Scientist: The target is a RelE/ParE family toxin from a type II toxin-antitoxin system: MGFFKIDPKGSTEHDLKRIDRQYIPRILEAIESLAENPFPVQSKKLKDSEASYRLRVGDYRIIYQVDQQNKTVVIYHIRHRKDAYKR

The starting binder is a nanobody: QWQLVESGGGLVQAGGSLRLSCTASGFTVSSAVMGWYRQTAGNEREWVALIGRGGYLFYADSVKGRFTISRDNAKNTVYLQMNSLKPEDTAVYYCTADEVIPGTDENNDYWGQGTPVTVSS

In silico complex, binder last:
């Protein structure tokens, strides 16, 4: 796998403001691992979406898409597990 | 033991630039998640920019395209280059380090004393 760029969307900025600061290093490390491998074995494709994936980090879920054409991992949300399935 | 010393803050007119520096002692900056937070009066500290141990960069949307975080391992220093400054960037800026403790899932957070930045219109 080539090296991917990480593109956090504005919704991610809002999500990060609500995350307890002690989780930020673990979440950032998980996001960094996606740049090297956007499809780790613990990541799951979301069934009702075309290119969306979920990576679990403790109580949080990183919701992302992979733009292989531009070699970019697009981070859409970082949500607490209780909020991860809200419509 | 782990210490962070900030410099480079000050007064600047809107549209101007400043470069903040944060020199670490007691650890190597590449072994920690380094970052900058800022705080306006009466508000909580907010995330501005982060650089991961692997070198990946993370920015708040309000500063994307204007601010650049970088790391100089030889000087054990992290920088925040702030361009196209706006009055809403006025804050006390804090350098941060998060130490990943080997063999555990724990981390310790460390903060500089803060460096004030004022952007006048």
């Amino acid at each position: 796998m080539g090296f991917f760029k990480i593109d956090p969307k504005g919704s991610t900025e809002h999500d990060l403001k609500r995350i307890d600061r002690q989780y930020i290093p673990r979440i950032l490390e998980a996001i960094e691992s996606l740049a090297e491998n956007p499809f780790p074995v613990q990541s799951k494709k979301l069934k009702d979406s075309e290119a969306s994936y979920r990576l679990r980090v403790g109580d949080y879920r990183i919701i992302y898409q992979v733009d292989q054409q531009n070699k970019t991992v697009v981070i859409y949300h970082i949500r607490h597990r209780k909020d991860a399935y809200k419509r | 033991q782990w210490q962070l010393v900030e410099s480079g803050g000050g007064l600047v007119q809107a549209g101007g630039s400043l470069r903040l520096s944060c020199t670490a002692s007691g650890f190597t900056v590449s072994s920690a998640v380094m970052g900058w937070y800022r705080q306006t009066a009466g508000n909580e500290r907010e995330w501005v920019a982060l650089i991961g141990r692997g070198g990946y960069l993370f920015y708040a949307d309000s500063v994307k395209g204007r601010f650049t975080i970088s790391r100089d391992n030889a000087k054990n220093t992290v920088y925040l280059q702030m361009n196209s400054l706006k009055p809403e960037d006025t804050a006390v800026y804090y350098c941060t380090a998060d130490e990943v403790i080997p063999g555990t899932d724990e981390n310790n957070d460390y903060w500089g004393q803060g460096t004030p930045v004022t952007v006048s219109s």

Where do they meet?

Colleague: Mostly along the target's helices. Nanobody Val33, Leu50 and Phe58 cover a nonpolar patch including target Pro25 and Leu28. The CDR2 backbone hydrogen-bonds to target Glu32, while framework Tyr37 and Trp111 lie against target Arg21. Numbering is sequential along each chain, with no antibody scheme. The structures are computed, and every verdict on binding comes from scoring a predicted interface, not from measurement.

Scientist: What does Val100Ile do in CDR3?

Colleague: It is predicted to strengthen binding, and this candidate becomes the reference on which further edits are made. Valine only grazes target Glu29, whereas the longer isoleucine rests against both Pro25 and Glu29, probably filling spare room. Binder Ile101 and Thr104 also gain backbone hydrogen bonds to target Arg26.

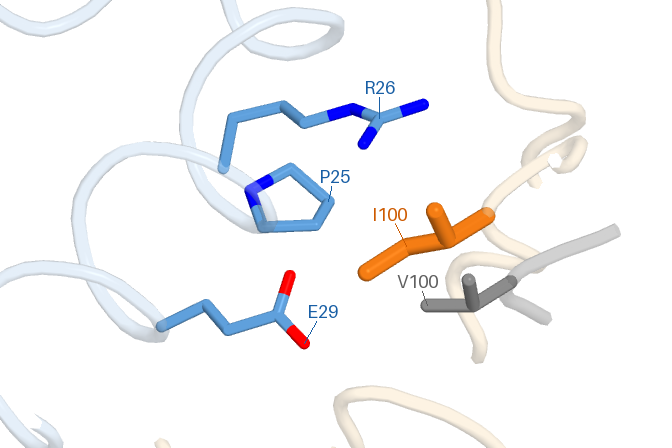
Val100Ile beside target Pro25, Arg26 and Glu29, with the old side chain gray, the new one orange and target residues blue. Dashes in these pictures mark polar contacts in a single prediction; only those that persist from model to model count as bonds in the text.

Scientist: And Phe58Ile in CDR2?

Colleague: It scores about level with the reference and is not kept. The ring contacts target Pro8, Leu28 and Ile31, while isoleucine retains only Leu28. New contacts from binder Trp47 and Leu50 to target Ile24 may compensate.

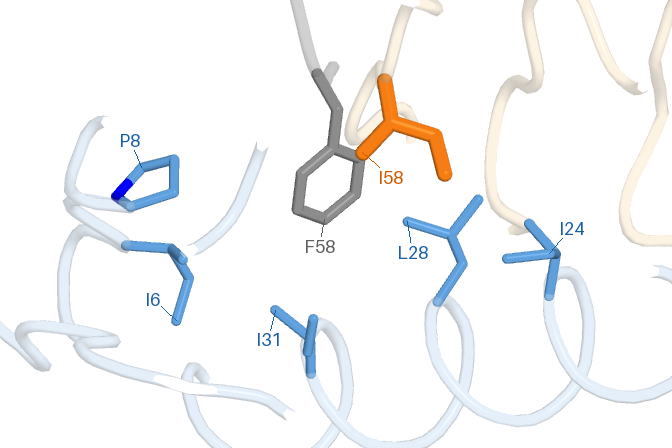
Phe58Ile with target Pro8, Leu28 and Ile31.

Scientist: How does Gly52Ala + Asp98Asn fare?

Colleague: The pair is predicted to boost binding, and both edits enter the reference. In CDR2, alanine's methyl group meets target Leu28 and Glu32, where glycine offers almost nothing. In CDR3, asparagine trades aspartate's salt bridge with target Arg21 for a hydrogen bond to that residue's backbone. Either edit could supply the gain.

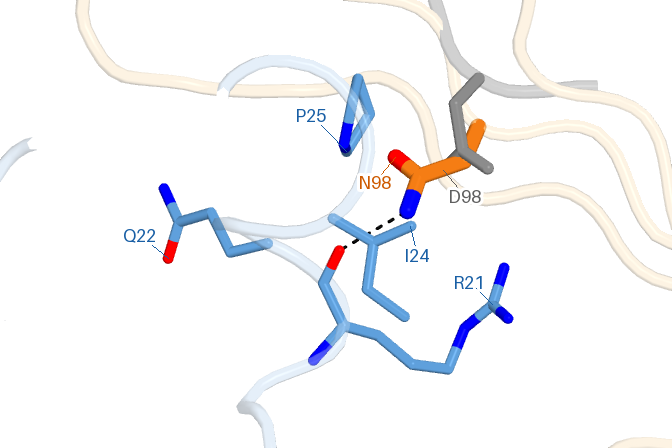
Asp98Asn with target Arg21, Gln22, Ile24 and Pro25.

Scientist: What about Ala97Asp, next door?

Colleague: It scores far below the reference. Alanine hardly reaches target Arg21, and with aspartate the binder cannot be placed reliably. The charge may disturb the base of CDR3, but there are no contacts to confirm that.

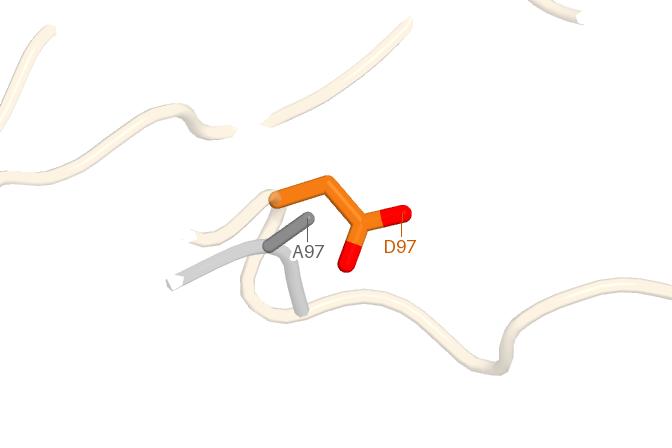
Ala97Asp, with no target residue near enough to draw.

Scientist: And Gly55Ala + Asn98Asp?

Colleague: Together they are predicted to be very harmful. In the reference, Gly55 in CDR2 makes a backbone hydrogen bond to target Glu32, and Asn98 bonds to target Arg21; this candidate has no dependable modelled arrangement. Earlier designs accommodate Asp98, so suspicion falls on Ala55, though it is not isolated.

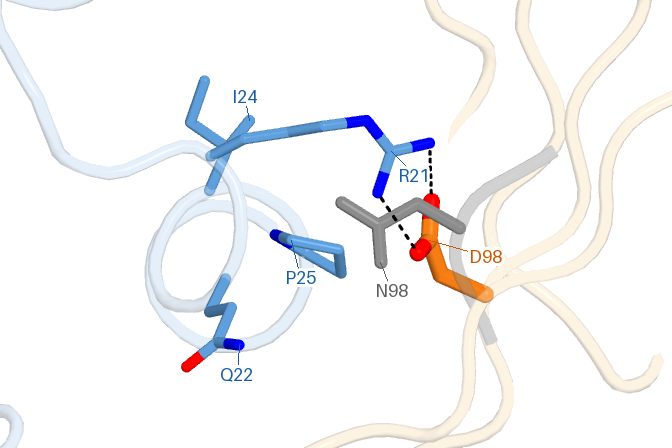
Asn98Asp with target Arg21, Gln22, Ile24 and Pro25.

Scientist: What happens with Asn98Val?

Colleague: Binding is predicted to weaken. Valine still lies against target Pro25, but its hydrocarbon side chain cannot hydrogen-bond to the Arg21 backbone, which is the likely cost.

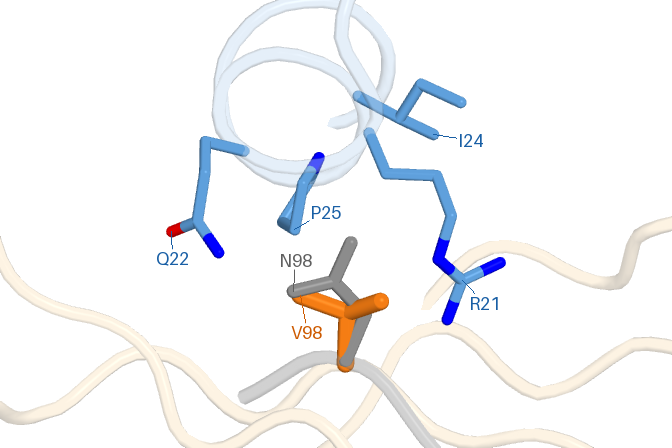
Asn98Val beside target Arg21 and Pro25.

Scientist: How about Gly54Glu + Tyr56Phe in CDR2?

Colleague: That candidate scores below the reference. Glu54 keeps the backbone hydrogen bond to target Glu32 but brings another negative charge against it. Phe56 still contacts target Ile6 and Glu32, yet loses its backbone bond to the latter. Repulsion, the missing bond or both could be responsible.

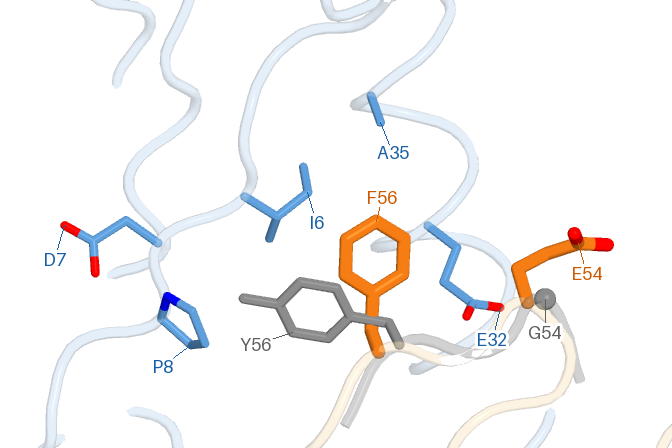
Gly54Glu + Tyr56Phe with target Ile6, Pro8 and Glu32.

Scientist: In CDR1, what does Val33Lys do?

Colleague: It is predicted to diminish binding sharply. Valine sits on target Pro25 and Leu28, and with lysine no trustworthy complex emerges. A long, charged side chain presumably suits that nonpolar patch poorly, since burying a charge strips it of water.

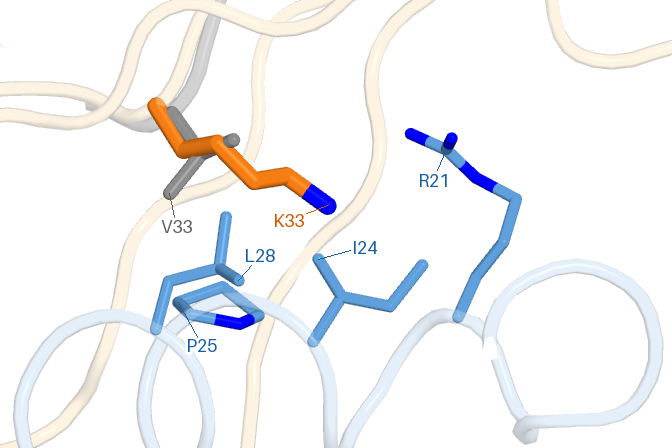
Val33Lys laid onto the earlier design's pose, with target Arg21, Ile24, Pro25 and Leu28.

Scientist: And Asn107Trp in CDR3?

Colleague: The edit is predicted to be harmful. Asparagine hydrogen-bonds to target Arg26 and the backbone of Gln22. Tryptophan instead leans on Arg26 and Glu29, and binder Tyr37 loses its hydrogen bond to target Arg21. The added surface apparently does not repay those polar contacts.

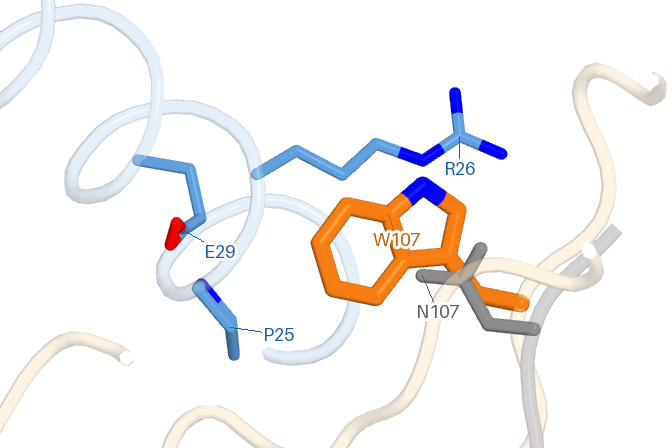
Asn107Trp, with the old binder laid onto the new pose, beside target Pro25, Arg26 and Glu29.

Scientist: Where does Asn98Tyr rank?

Colleague: It scores below the reference. Tyrosine spreads over target Arg21, Ile24 and Pro25 and hydrogen-bonds to Arg21, but no longer to its backbone. Binder Val33 and Ala52 also lose contact with target Leu28, so the local gain may come at the neighbors' expense.

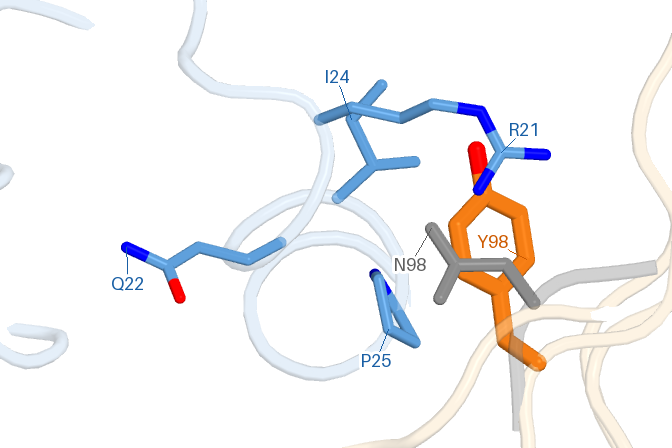
Asn98Tyr with target Arg21, Ile24 and Pro25.

Scientist: What about Thr96Trp + Asp105Trp, both in CDR3?

Colleague: They are predicted to be harmless but bring no gain, so the reference stands. Trp96 covers target Arg21 and Ile24, where threonine has only marginal contact with Arg21, and position 105 remains peripheral. Binder Glu46 gains a salt bridge with target Lys17, while binder Tyr37 and Asn98 lose their hydrogen bonds to Arg21. These changes may cancel.

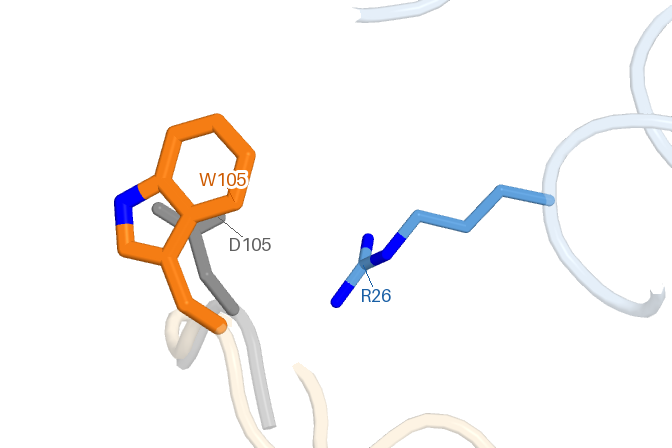
Asp105Trp with target Arg26.

Scientist: And Gly55His + Glu106Leu?

Colleague: This pair is predicted to weaken binding. His55 retains the backbone bond to target Glu32, but binder Ala52 loses target Leu28. In CDR3, Leu106 just brushes target Arg26, where glutamate has no stable partner. A subtle CDR2 shift is plausible, although the two effects cannot be separated.

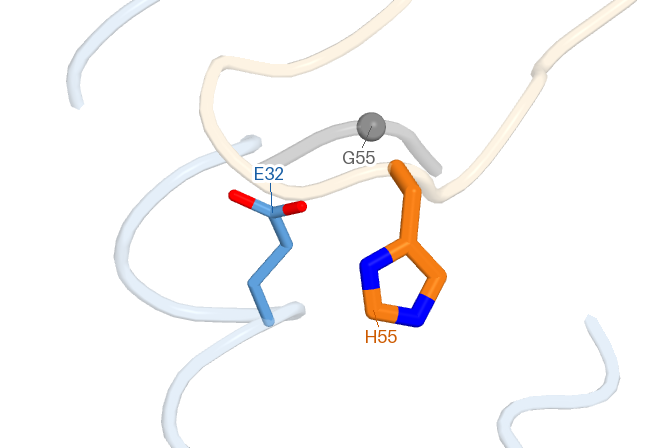
Gly55His with target Glu32.

Scientist: How does Asn98Trp compare?

Colleague: Predicted binding is essentially unchanged, and Asn98 stays. Tryptophan contacts target Arg21, Ile24 and Pro25, as tyrosine does, but preserves the hydrogen bond to Arg21's backbone. That suggests bulk is tolerated if this bond survives, even though binder Tyr37 loses its hold on Arg21.

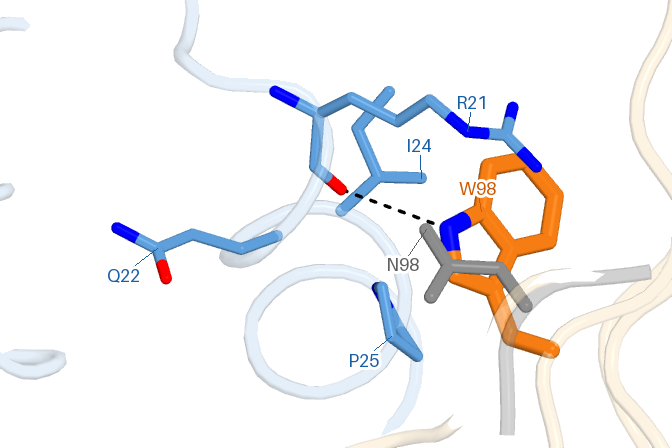
Asn98Trp with target Arg21, Ile24 and Pro25.

Scientist: What does Ala52Met do in CDR2?

Colleague: It is predicted to weaken binding greatly. Methionine keeps alanine's contacts with target Leu28 and Glu32 and adds Glu29. However, binder Val33 loses Leu28, and binder Asn98 loses its bond to target Arg21. The longer side chain may wedge the surfaces out of register.

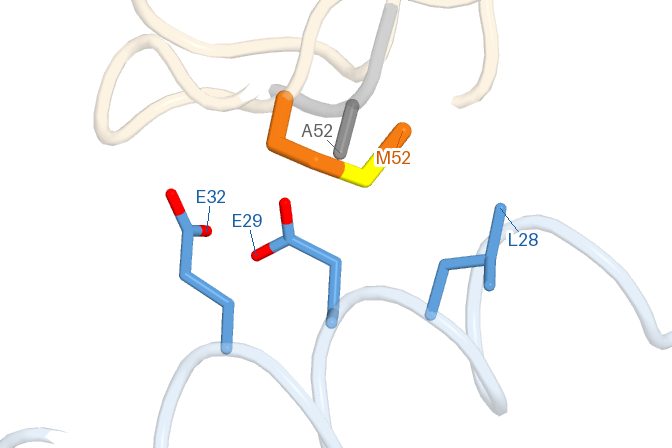
Ala52Met with target Leu28, Glu29 and Glu32.

Scientist: And Asn98Gly?

Colleague: It scores below the reference. Without a side chain, position 98 gives up the bond to target Arg21's backbone and scarcely reaches Pro25. Binder Val33 and Ala52 also part from target Leu28, and new CDR3 contacts elsewhere seem insufficient to compensate.

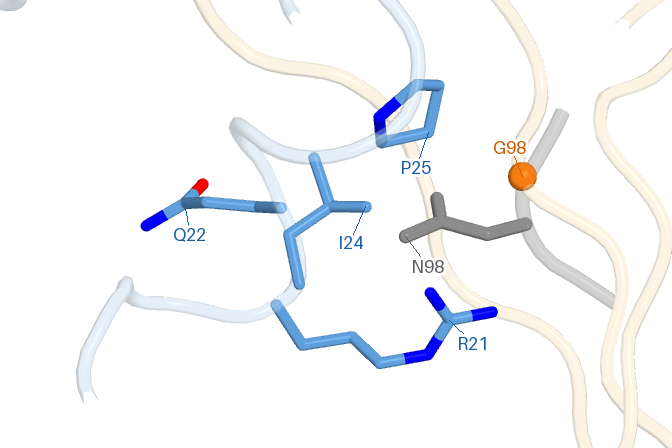
Asn98Gly beside target Arg21 and Pro25.

Scientist: What comes of Arg53Lys in CDR2?

Colleague: It is predicted to be harmless, with no advantage, so arginine remains. The salt bridge with target Glu29 disappears, and lysine merely skims Glu32. That bridge therefore seems to contribute little, at least while the positive charge is retained.

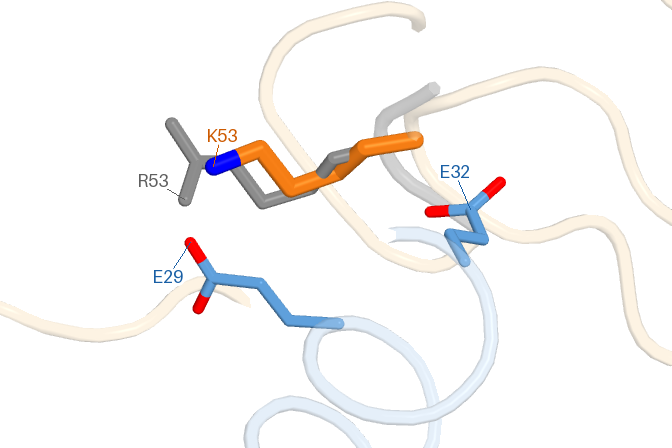
Arg53Lys with target Glu29 and Glu32.

Scientist: How about Gly55Asn + Ile100Val?

Colleague: That candidate scores far below the reference. Binder positions 55 and 56 both lose their backbone bonds to target Glu32, while valine keeps target Pro25 but drops Arg26. Both edits may contribute, since valine already ranks below isoleucine when compared alone.

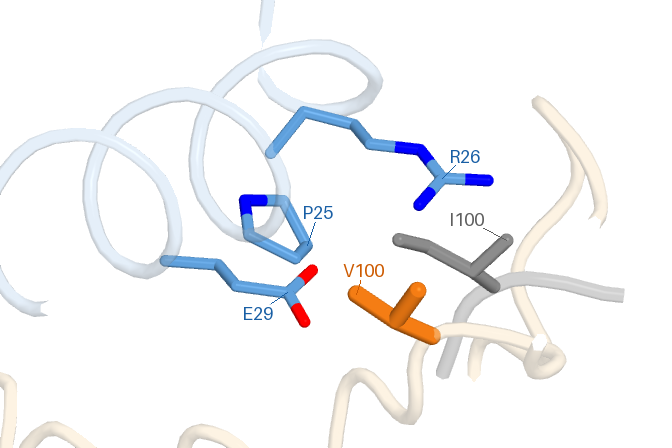
Ile100Val with target Pro25, Arg26 and Glu29.

Scientist: And Tyr56Leu in CDR2?

Colleague: It is predicted to boost binding greatly, giving a new reference. Leucine preserves tyrosine's contacts with target Ile6 and Glu32, including the backbone bond, and adds Pro8. Binder Phe58 and Tyr59 now engage target Glu13, and binder Asp61 hydrogen-bonds to target His14. The compact, branched side chain may let this whole stretch settle closer.

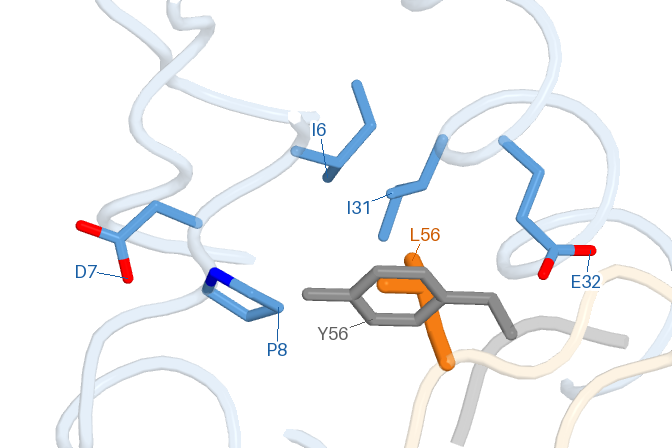
Tyr56Leu with target Ile6, Pro8, Ile31 and Glu32.

Scientist: What does Thr96Tyr do at the base of CDR3?

Colleague: It is predicted to be very harmful. Either residue contacts target Arg21, but with tyrosine, binder Tyr37 and Asn98 lose their hydrogen bonds to it, and binder Asn107 loses its bond to target Arg26. The earlier Trp96 candidate tolerates the same Arg21 losses, so neither those nor bulk alone explains this. The Arg26 loss and the lack of compensating contacts may matter.

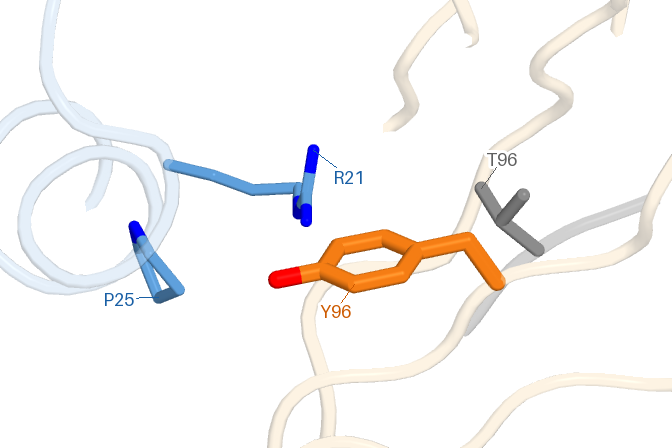
Thr96Tyr with target Arg21 and Pro25.

Scientist: Which candidate is best overall?

Colleague: The one carrying Gly52Ala + Tyr56Leu + Asp98Asn + Val100Ile. It scores far above the start, and its interface is predicted with confidence. Its sequence is: QWQLVESGGGLVQAGGSLRLSCTASGFTVSSAVMGWYRQTAGNEREWVALIARGGLLFYADSVKGRFTISRDNAKNTVYLQMNSLKPEDTAVYYCTANEIIPGTDENNDYWGQGTPVTVSS

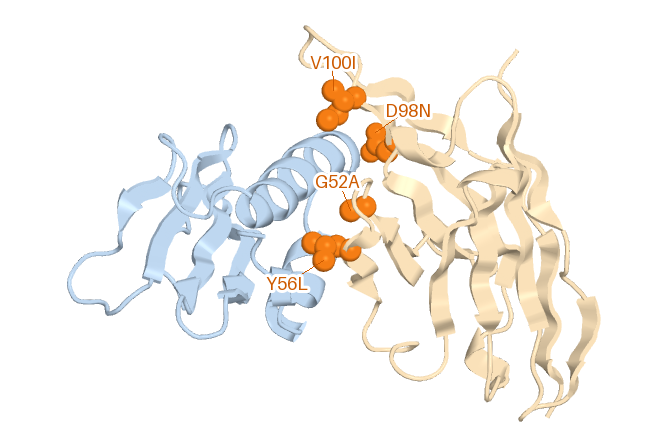
The whole final complex, with the target pale blue, the binder pale orange and side chains that differ from the start as orange spheres.

Scientist: So what does this target want from a binder?

Colleague: The predictions favor nonpolar side chains matched to the available space: leucine at binder position 56 against target Ile6 and Pro8, isoleucine at 100 against Pro25 and Arg26, and valine at 33 with a small alanine at 52 over Leu28.

Around these, they favor hydrogen bonds. Binder position 98 does best with a donor that reaches target Arg21's backbone, whether asparagine or tryptophan, and binder Asn107 links target Gln22 and Arg26. The CDR2 backbone holds target Glu32, and its glycines at 54 and 55 look worth keeping, although they are only ever replaced alongside other edits. Binder positions 53 and 58 allow some latitude, accepting lysine and isoleucine respectively.

The predictions argue against lysine at 33, aspartate at 97, methionine at 52, tyrosine at 96 and tryptophan at 107. Extra contact from a larger side chain appears to be of little use when it disrupts the surrounding packing and hydrogen bonds.